Editing an antibody against an acyl carrier protein

The target is an acyl carrier protein from Bacillaceae: MKIAFEIVAKHISEIAHVPIDNIKKESKFQDDLGIDSLKLVNLFIQLAEVTGVEFNRFLLAEDLKTVGGIYFAITKGEDNDNN

The starting antibody Fv, numbered sequentially along each chain: VH: QVQLVESGGGVVQPGRSLRLSCAASGFAFSDFVMHWVRQAPGKGLEWVALILADGSKQYYSDSVKGRFTISRDNSKNTLYLQLKSLRPDDTAVYYCVGFGFEDFTKPIFHWGQGTLVTVSS VL: DIQMTQSPSSLSASIGDRVTITCRASRHIDKALNWYQHKPGRAPKLLIYEASKLEAGVPSRFSGSGSGTDFTFTISSLQPEDFATYYCQQLGSIRWAFGGGTKVDIK

Predicted structure:
């Protein structure tokens, strides 16, 4: 089962205290959401816990600057159409 | 300058309690996830516990769960470890470690110099 | 929890020798692995992060490779200051684990 972007965005909104309407795949953590690099480890630990995704997927994401980059890291290797 | 300075170590008897402190300076302590790591004499490094940046959640190794409590006071830039029901195999140098990210590309690890806890009869 | 098996536990080598240390993770951790140098009375010093990336200020004779479960750390030409114990650390989980360590002694 693939984790929906809206669920990941809701968790980011709650953890980072950012309005959910501001969170899109193209949103930049720093420039658009006010989340600086120092806060990423804390965010990643909390996202890993609520999503059940292994921590290394967040730590090793190719694009750590955007929400879409983290979403891709979470869903990488998942089958979109499998139920 | 980035500094983590542990204190509160000493010699204590089995079954007693001890409180370690780690004073942080030179970095944004309240943004870092904080850990304790220990090393028993002649042994390797062992992860002990972590606490989230806002202090809202803590995780413990099985070897200390139920006996140790990690906490932080972000207004004082200080990390704590309360050690209860101490055993001889808790004898170790205890390090505090900060875990964060730089420039959205590179993890940061800040280590203290350690404080020695000796548990002996 | 993820266990790390590090070998050898100790070795002796001469200045100029190539030194190789291995770690194996009990589960796939991709490249989420650090290597540390630890000298008595000092804090552990990060040498390699993300399995193969050299920390700033670390000499290029240090290197790391591997992904998944099998990792290698290499000192291409051992120097006198490299006497230390070396540890791998997995970051596949928020619950860190370290290898048992490799003590490097000069002959």
């Amino acid at each position: 089962m693939k984790i929906a972007f809206e669920i990941v965005a809701k968790h980011i909104s709650e953890i980072a205290h950012v309005p959910i309407d501001n969170i899109k795949k193209e949103s930049k953590f720093q420039d658009d959401l006010g989340i600086d690099s120092l806060k990423l480890v804390n965010l990643f630990i909390q996202l890993a816990e609520v999503t059940g995704v292994e921590f290394n997927r967040f730590l090793l994401a190719e694009d750590l600057k955007t929400v879409g980059g983290i979403y891709f890291a979470i869903t990488k290797g998942e089958d979109n159409d499998n139920n | 300058q980035v500094q983590l300075v542990e204190s509160g170590g000493g010699v204590v008897q089995p079954g007693r309690s001890l409180r370690l402190s780690c004073a942080a300076s030179g970095f944004a302590f309240s943004d870092f996830v904080m850990h304790w790591v220990r090393q028993a004499p002649g042994k390797g490094l062992e992860w002990v516990a972590l606490i989230l940046a806002d202090g809202s959640k803590q995780y413990y190794s099985d070897s200390v769960k139920g006996r140790f409590t990690i906490s932080r006071d972000n207004s004082k830039n200080t990390l704590y470890l309360q050690l209860k029901s101490l055993r001889p195999d808790d004898t170790a140098v205890y390090y505090c470690v900060g875990f964060g990210f730089e420039d959205f590309t590179k993890p940061i690890f800040h280590w203290g110099q350690g404080t020695l806890v000796t548990v002996s009869s | 929890d993820i266990q790390m098996t590090q070998s050898p536990s100790s070795l002796s080598a001469s200045i100029g020798d190539r030194v190789t240390i291995t770690c194996r993770a009990s589960r796939h951790i991709d490249k989420a692995l650090n290597w540390y140098q630890h000298k008595p009375g000092r804090a552990p010093k990060l040498l390699i992060y993300e399995a193969s990336k050299l920390e700033a200020g670390v000499p290029s004779r240090f290197s790391g490779s591997g992904s998944g479960t099998d990792f290698t750390f290499t000192i291409s030409s051992l120097q006198p200051e490299d006497f230390a114990t070396y540890y791998c650390q997995q970051l596949g989980s928020i619950r860190w684990a370290f290898g048992g360590g490799t003590k490097v002694d000069i002959k």

All structures and binding effects here are computational predictions, not laboratory measurements.

Problem 1. What does heavy-chain Phe99Leu + Phe101Trp, in CDR-H3, do to the starting sequence?

Solution. Predicted binding is greatly reduced. Leu99 loses target Phe55. Trp101 reaches it instead, but gives up target Leu40 and the backbone hydrogen bonds to target Ser37 and Leu38. The larger ring may displace the loop.

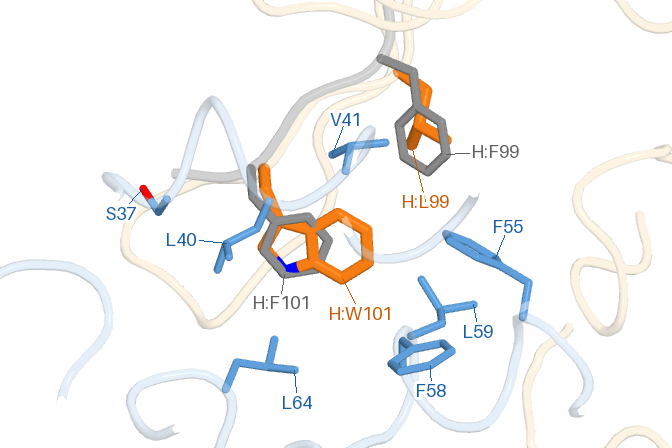
Heavy-chain Phe99Leu + Phe101Trp near target Ser37, Val41 and Phe55, with old side chains gray, new ones orange and target residues blue. Only one of the repeated predictions is pictured each time, with dashes for its possible hydrogen bonds; the discussion ignores those that don't recur across predictions.

Problem 2. How does heavy-chain Ala28Ile + light-chain Asp30Ser, in the first CDR of each chain, fare?

Solution. It scores below the parent sequence. Ile28 finds no lasting contact, and the shorter Ser30 only grazes target Leu60, which Asp30 lay against. Light-chain Ile29 also loses its backbone hydrogen bond to target Asn56, suggesting that CDR-L1 loosens.

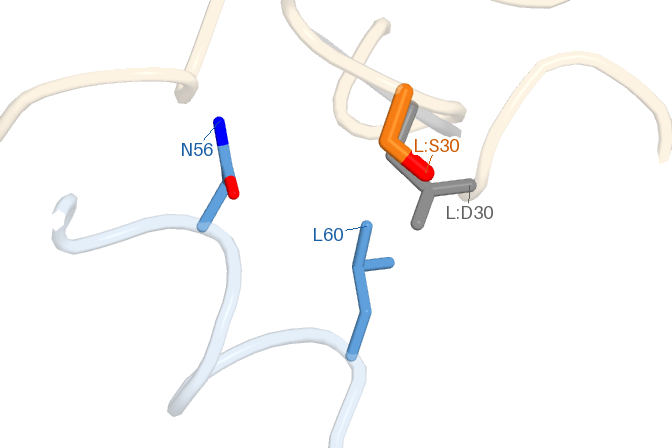
Light-chain Asp30Ser with target Asn56 and Leu60.

Problem 3. What follows from heavy-chain Glu102Ser + light-chain Ile29Leu?

Solution. Predicted binding is essentially unchanged, and the parent sequence stays. Either residue at 102 only brushes target Ser37. Position 29 bonds to target Asn56 through its backbone, which leucine supplies equally well.

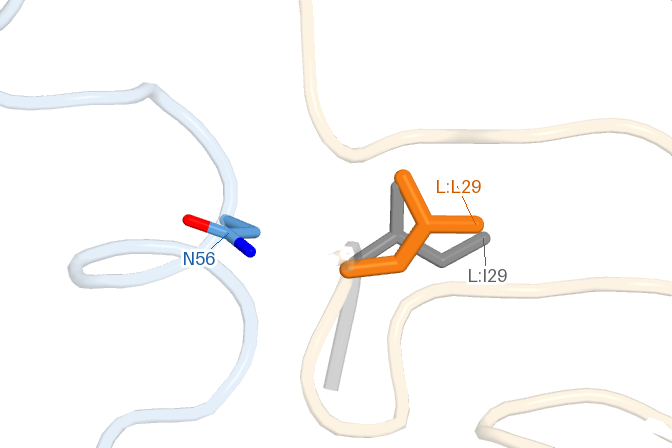
Light-chain Ile29Leu beside target Asn56.

Problem 4. How does heavy-chain Phe32Tyr + Phe99Trp + Phe101Met compare?

Solution. It scores about level with the parent sequence and is not kept. Tyr32 still meets target Leu38, and Trp99 still covers target Val41 and Phe55. Flexible, hydrophobic Met101 loses target Leu59 but preserves the backbone hydrogen bonds to target Ser37 and Leu38.

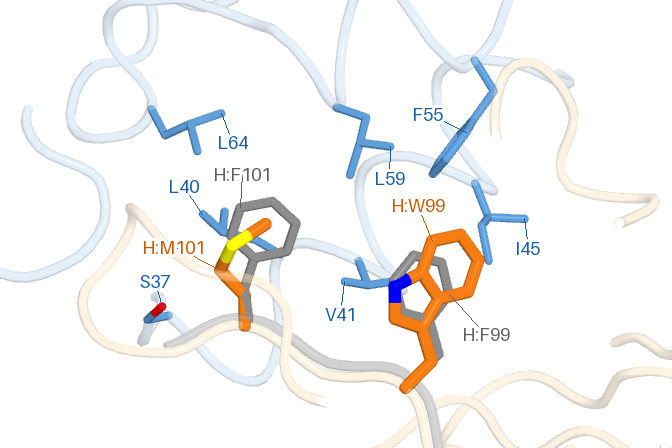
Heavy-chain Phe99Trp + Phe101Met among target Ser37, Val41, Phe55 and Leu59.

Problem 5. What is the effect of heavy-chain Asp31Ser + Phe104Glu?

Solution. The variant is predicted to bind far more weakly. Ser31 removes a negative charge near target Asp36, but Glu104 retains only target Leu40 from the broad patch that phenylalanine covered, including target Phe29, Ser37 and Leu64. Replacing that ring with a charge probably dominates.

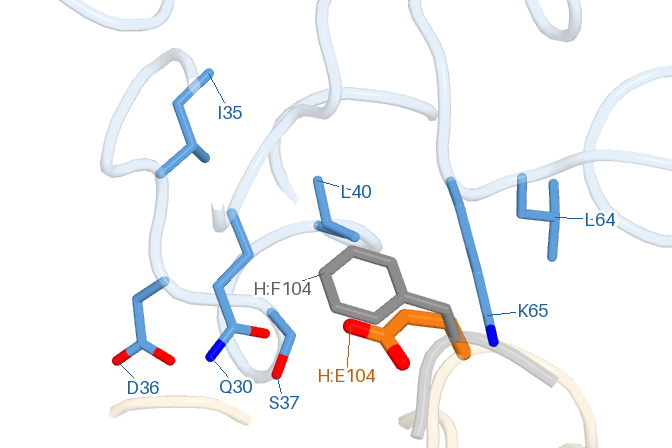
Heavy-chain Phe104Glu with target Asp36, Ser37, Leu40 and Leu64.

Problem 6. What happens with heavy-chain Tyr59Pro + light-chain Leu91Phe, in CDR-H2 and CDR-L3?

Solution. Predicted binding is sharply reduced. Proline cannot reproduce the tyrosine's packing and hydrogen bond with target Glu49, and heavy-chain Val33 slips off target Val41 and Asn42. Phe91 touches target Leu59 as leucine did, though its bulk could also contribute.

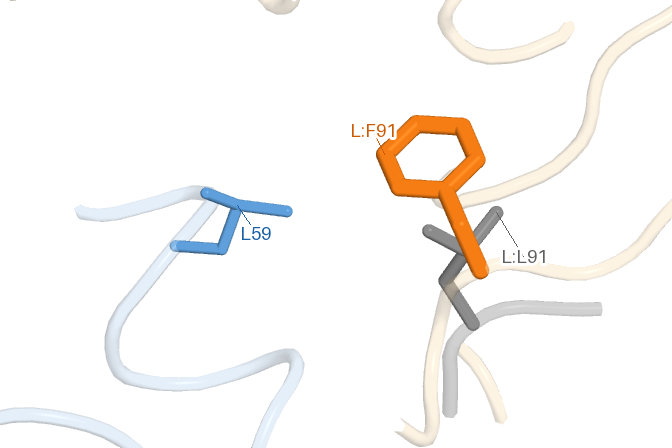
Light-chain Leu91Phe next to target Leu59.

Problem 7. Where does heavy-chain Val33Thr + Leu52Tyr, in CDR-H1 and CDR-H2, leave the design?

Solution. It scores far below the parent sequence. Tyr52 gains a hydrogen bond to target Glu49 but leaves target Gln46. The more polar Thr33 keeps target Ile45 while losing Val41 and Asn42. The new bond apparently cannot repay the disturbed fit along this helix.

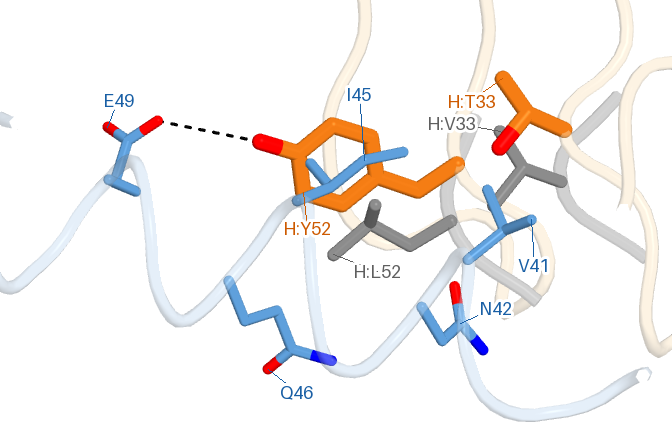
Heavy-chain Val33Thr + Leu52Tyr along target Val41, Asn42, Ile45 and Glu49.

Problem 8. What does heavy-chain Leu52Ile + Thr105Asp do?

Solution. Predicted binding is improved, and this becomes the parent sequence. Ile52 keeps target Gln46 but loses Ile45, while position 105 in CDR-H3 only skims target Leu64 before and after. The contacts do not explain the gain.

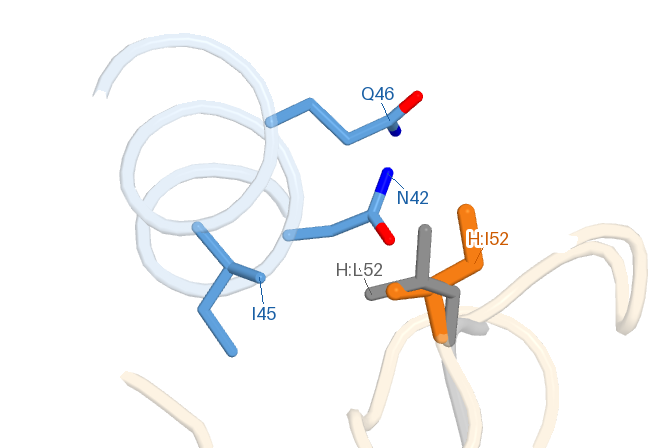
Heavy-chain Leu52Ile near target Asn42, Ile45 and Gln46.

Problem 9. How does heavy-chain Ile52Leu + Phe99Trp + Phe101Met fare?

Solution. Predicted binding is about the same, so the parent sequence stands. Leu52 regains target Ile45, Trp99 adds target Leu59, and Met101 matches the phenylalanine's contacts. Light-chain Gly92 loses a backbone hydrogen bond to target Asn56, perhaps offsetting the extra packing.

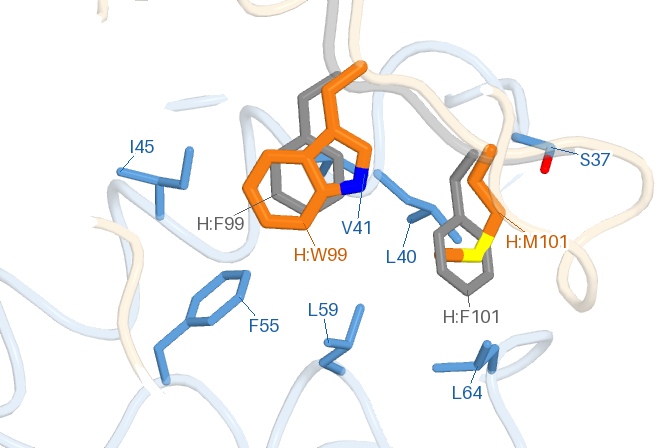
Heavy-chain Phe99Trp + Phe101Met with target Val41, Phe55, Leu59 and Leu64.

Problem 10. What comes of heavy-chain Asp31Lys + Phe101Met?

Solution. The variant is predicted to bind more tightly, and both edits carry forward. In CDR-H1, Asp31 paired with target Lys39 but sat beside the like-charged target Asp36; Lys31 forms a salt bridge with Asp36 instead. Met101 loses target Leu40 and the backbone bond to target Leu38, and polar bonds to target Glu49 lapse. The charge reversal is the likelier benefit, though it is not tested alone.

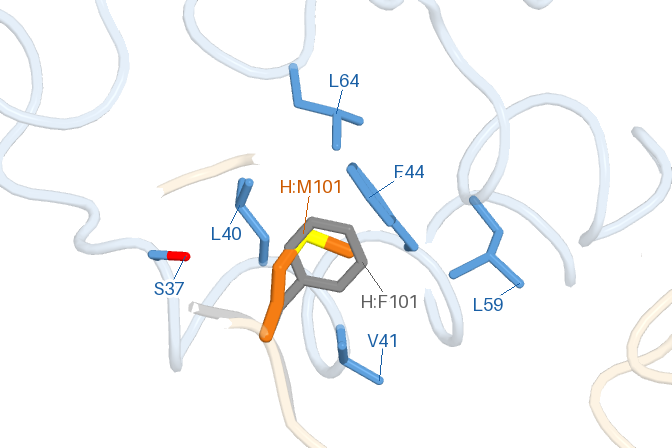
Heavy-chain Phe101Met among target Ser37, Leu40, Val41 and Leu64.

Problem 11. What about heavy-chain Phe32Tyr + Ala53Ser?

Solution. It scores roughly even with the parent sequence and is set aside. Tyr32 rests on target Leu38 as phenylalanine did. The Ser53 hydroxyl adds a hydrogen bond to target Asn42, but heavy-chain Lys31 loses its backbone bond to that residue, so the changes may cancel.

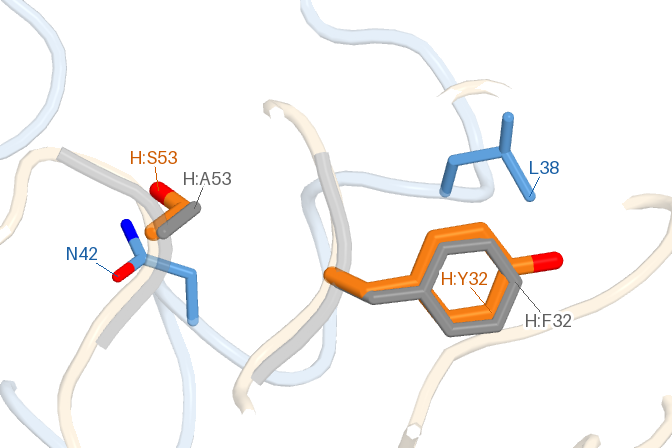
Heavy-chain Phe32Tyr + Ala53Ser with target Leu38 and Asn42.

Problem 12. How does heavy-chain Lys57His + Gly100Arg, in CDR-H2 and CDR-H3, compare?

Solution. Predicted binding is greatly reduced, and the model cannot place the antibody reliably. In the parent sequence, Lys57 only grazes target Gln46, and Gly100 target Val41. A long, charged arginine may not fit where glycine sat.

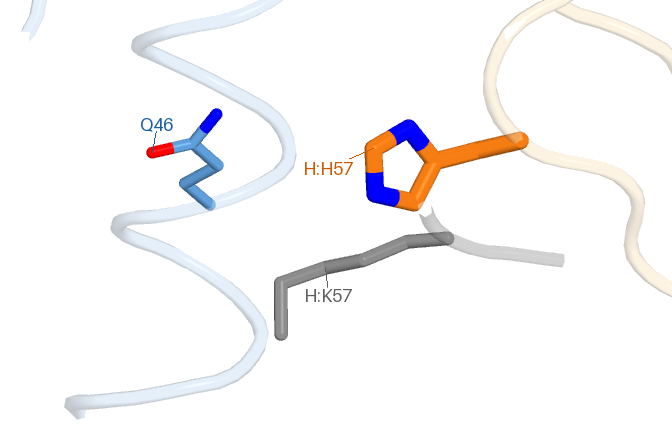
Heavy-chain Lys57His near target Gln46.

Problem 13. What results from heavy-chain Gly100Lys + light-chain Glu50Asn?

Solution. This scores far below the parent sequence, with no dependable binding arrangement. Glu50, in CDR-L2, lay against target Leu60, so its replacement may matter. Taken with round 12, however, the result suggests that position 100 has little room for a long cation.

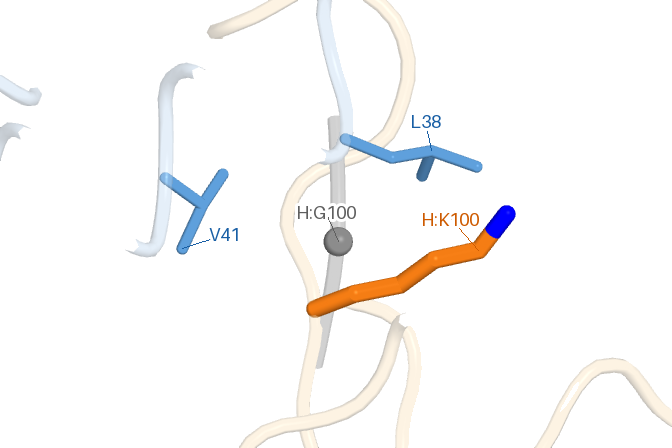
Heavy-chain Gly100Lys beside target Leu38 and Val41.

Problem 14. What is the effect of heavy-chain Leu50Phe + Phe104Asp + light-chain Arg27Tyr?

Solution. Much weaker binding is predicted, and the complex is too uncertain to assign new contacts. Leu50 only brushed target Ile45, but Arg27 formed a salt bridge with target Glu54 that tyrosine cannot. Asp104 would replace a broad ring with a negative charge near target Asp36. Any of the edits could contribute.

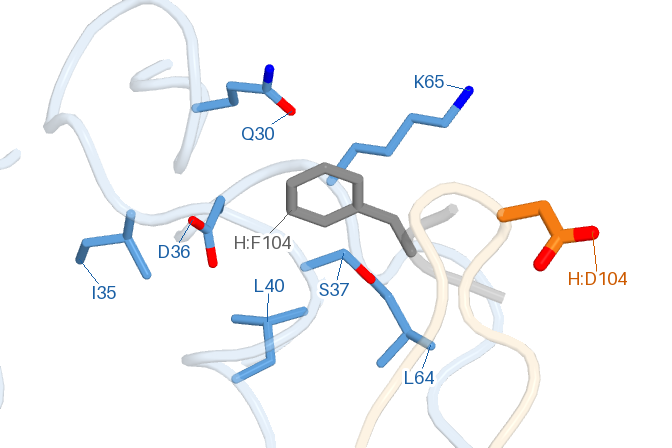
Heavy-chain Phe104Asp, laid onto the parent sequence's structure, with target Asp36, Leu40 and Leu64.

Problem 15. What does heavy-chain Ala28Thr + Gly100Ser + Asp105Lys do?

Solution. It scores above the parent sequence and replaces it. Small, polar Ser100 makes a hydrogen bond to the backbone of target Leu38 that glycine lacked. Thr28 and Lys105, like their predecessors, only skim target Leu38 and Leu64, respectively. Serine offers the clearest explanation, although the credit cannot be separated.

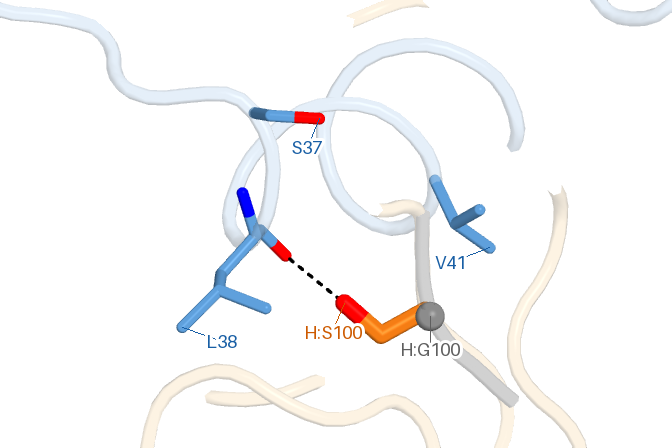
Heavy-chain Gly100Ser with target Ser37, Leu38 and Val41.

Problem 16. How does heavy-chain Phe104Leu + light-chain Ser93Phe fare?

Solution. Predicted binding is sharply reduced, and no reliable placement emerges. Leucine is hydrophobic but may be too small to span target Gln30, Leu40 and Leu64 as the ring did. Phe93 could also crowd target Phe55, which serine only grazed from CDR-L3.

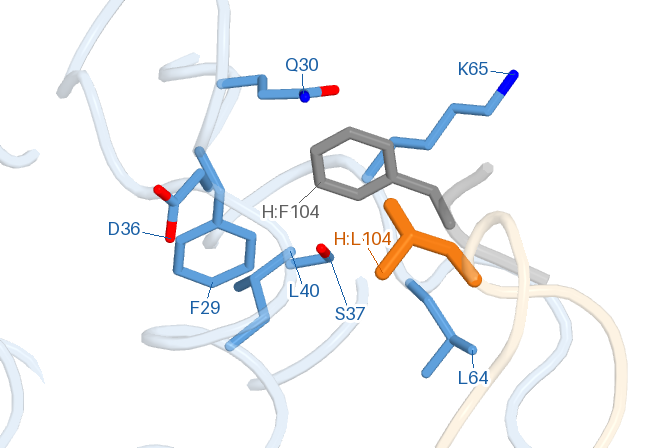
Heavy-chain Phe104Leu among target Gln30, Ser37, Leu40 and Leu64.

Problem 17. What follows from heavy-chain Lys31Asp + Phe104Ile?

Solution. The variant is predicted to bind far more weakly. Asp31 turns the salt bridge with target Asp36 back into a like-charge encounter. Ile104 keeps target Ser37, Leu64 and Lys65 but loses Gln30, Asp36, Leu40 and the backbone hydrogen bond to Ser37. Both edits probably cost something.

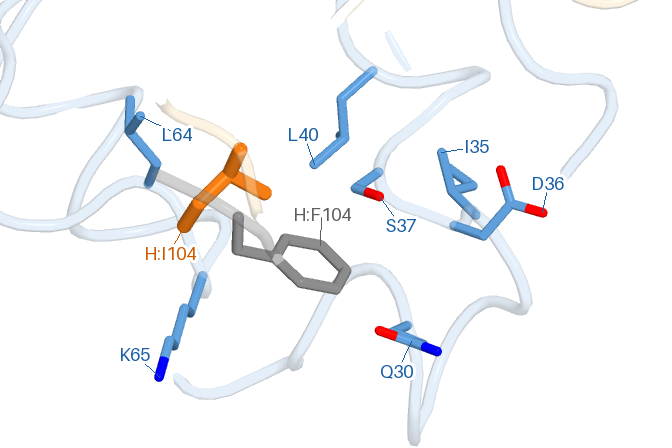
Heavy-chain Phe104Ile with target Gln30, Asp36, Leu40 and Leu64.

The best design comes from round 15 and scores far above the start. It carries heavy-chain Ala28Thr + Asp31Lys + Leu52Ile + Gly100Ser + Phe101Met + Thr105Lys, with the light chain unaltered: VH: QVQLVESGGGVVQPGRSLRLSCAASGFTFSKFVMHWVRQAPGKGLEWVALIIADGSKQYYSDSVKGRFTISRDNSKNTLYLQLKSLRPDDTAVYYCVGFSMEDFKKPIFHWGQGTLVTVSS VL: DIQMTQSPSSLSASIGDRVTITCRASRHIDKALNWYQHKPGRAPKLLIYEASKLEAGVPSRFSGSGSGTDFTFTISSLQPEDFATYYCQQLGSIRWAFGGGTKVDIK

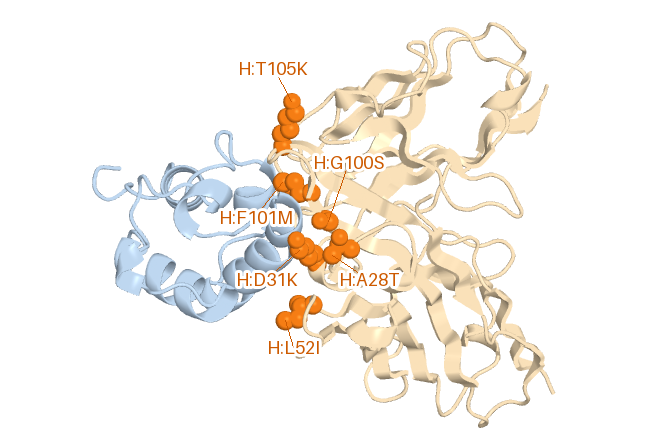
The final complex, with the target pale blue, the antibody pale orange and side chains that differ from the start as orange spheres.

The predictions favor a CDR-H3 that lays hydrophobic side chains on target Leu40, Val41, Phe55 and Leu64 while bonding to target Ser37 and Leu38. On the heavy chain, that means phenylalanine at 104, phenylalanine or methionine at 101, an aromatic at 99 and a small residue, preferably serine, at 100. They also favor heavy-chain Lys31 opposite target Asp36, hydrophobic Val33 against the target's Val41 to Ile45 stretch, and Tyr59 by target Glu49. The light chain supports these with Leu91 on target Leu59, Asp30 and Glu50 on Leu60, Arg27 by Glu54 and backbone bonds to Asn56.

The heavy-chain changes to avoid, each seen only alongside other edits, are acidic or aliphatic replacements at 104, long cations at 100, Leu99 with Trp101, Thr33 with Tyr52, and proline at 59.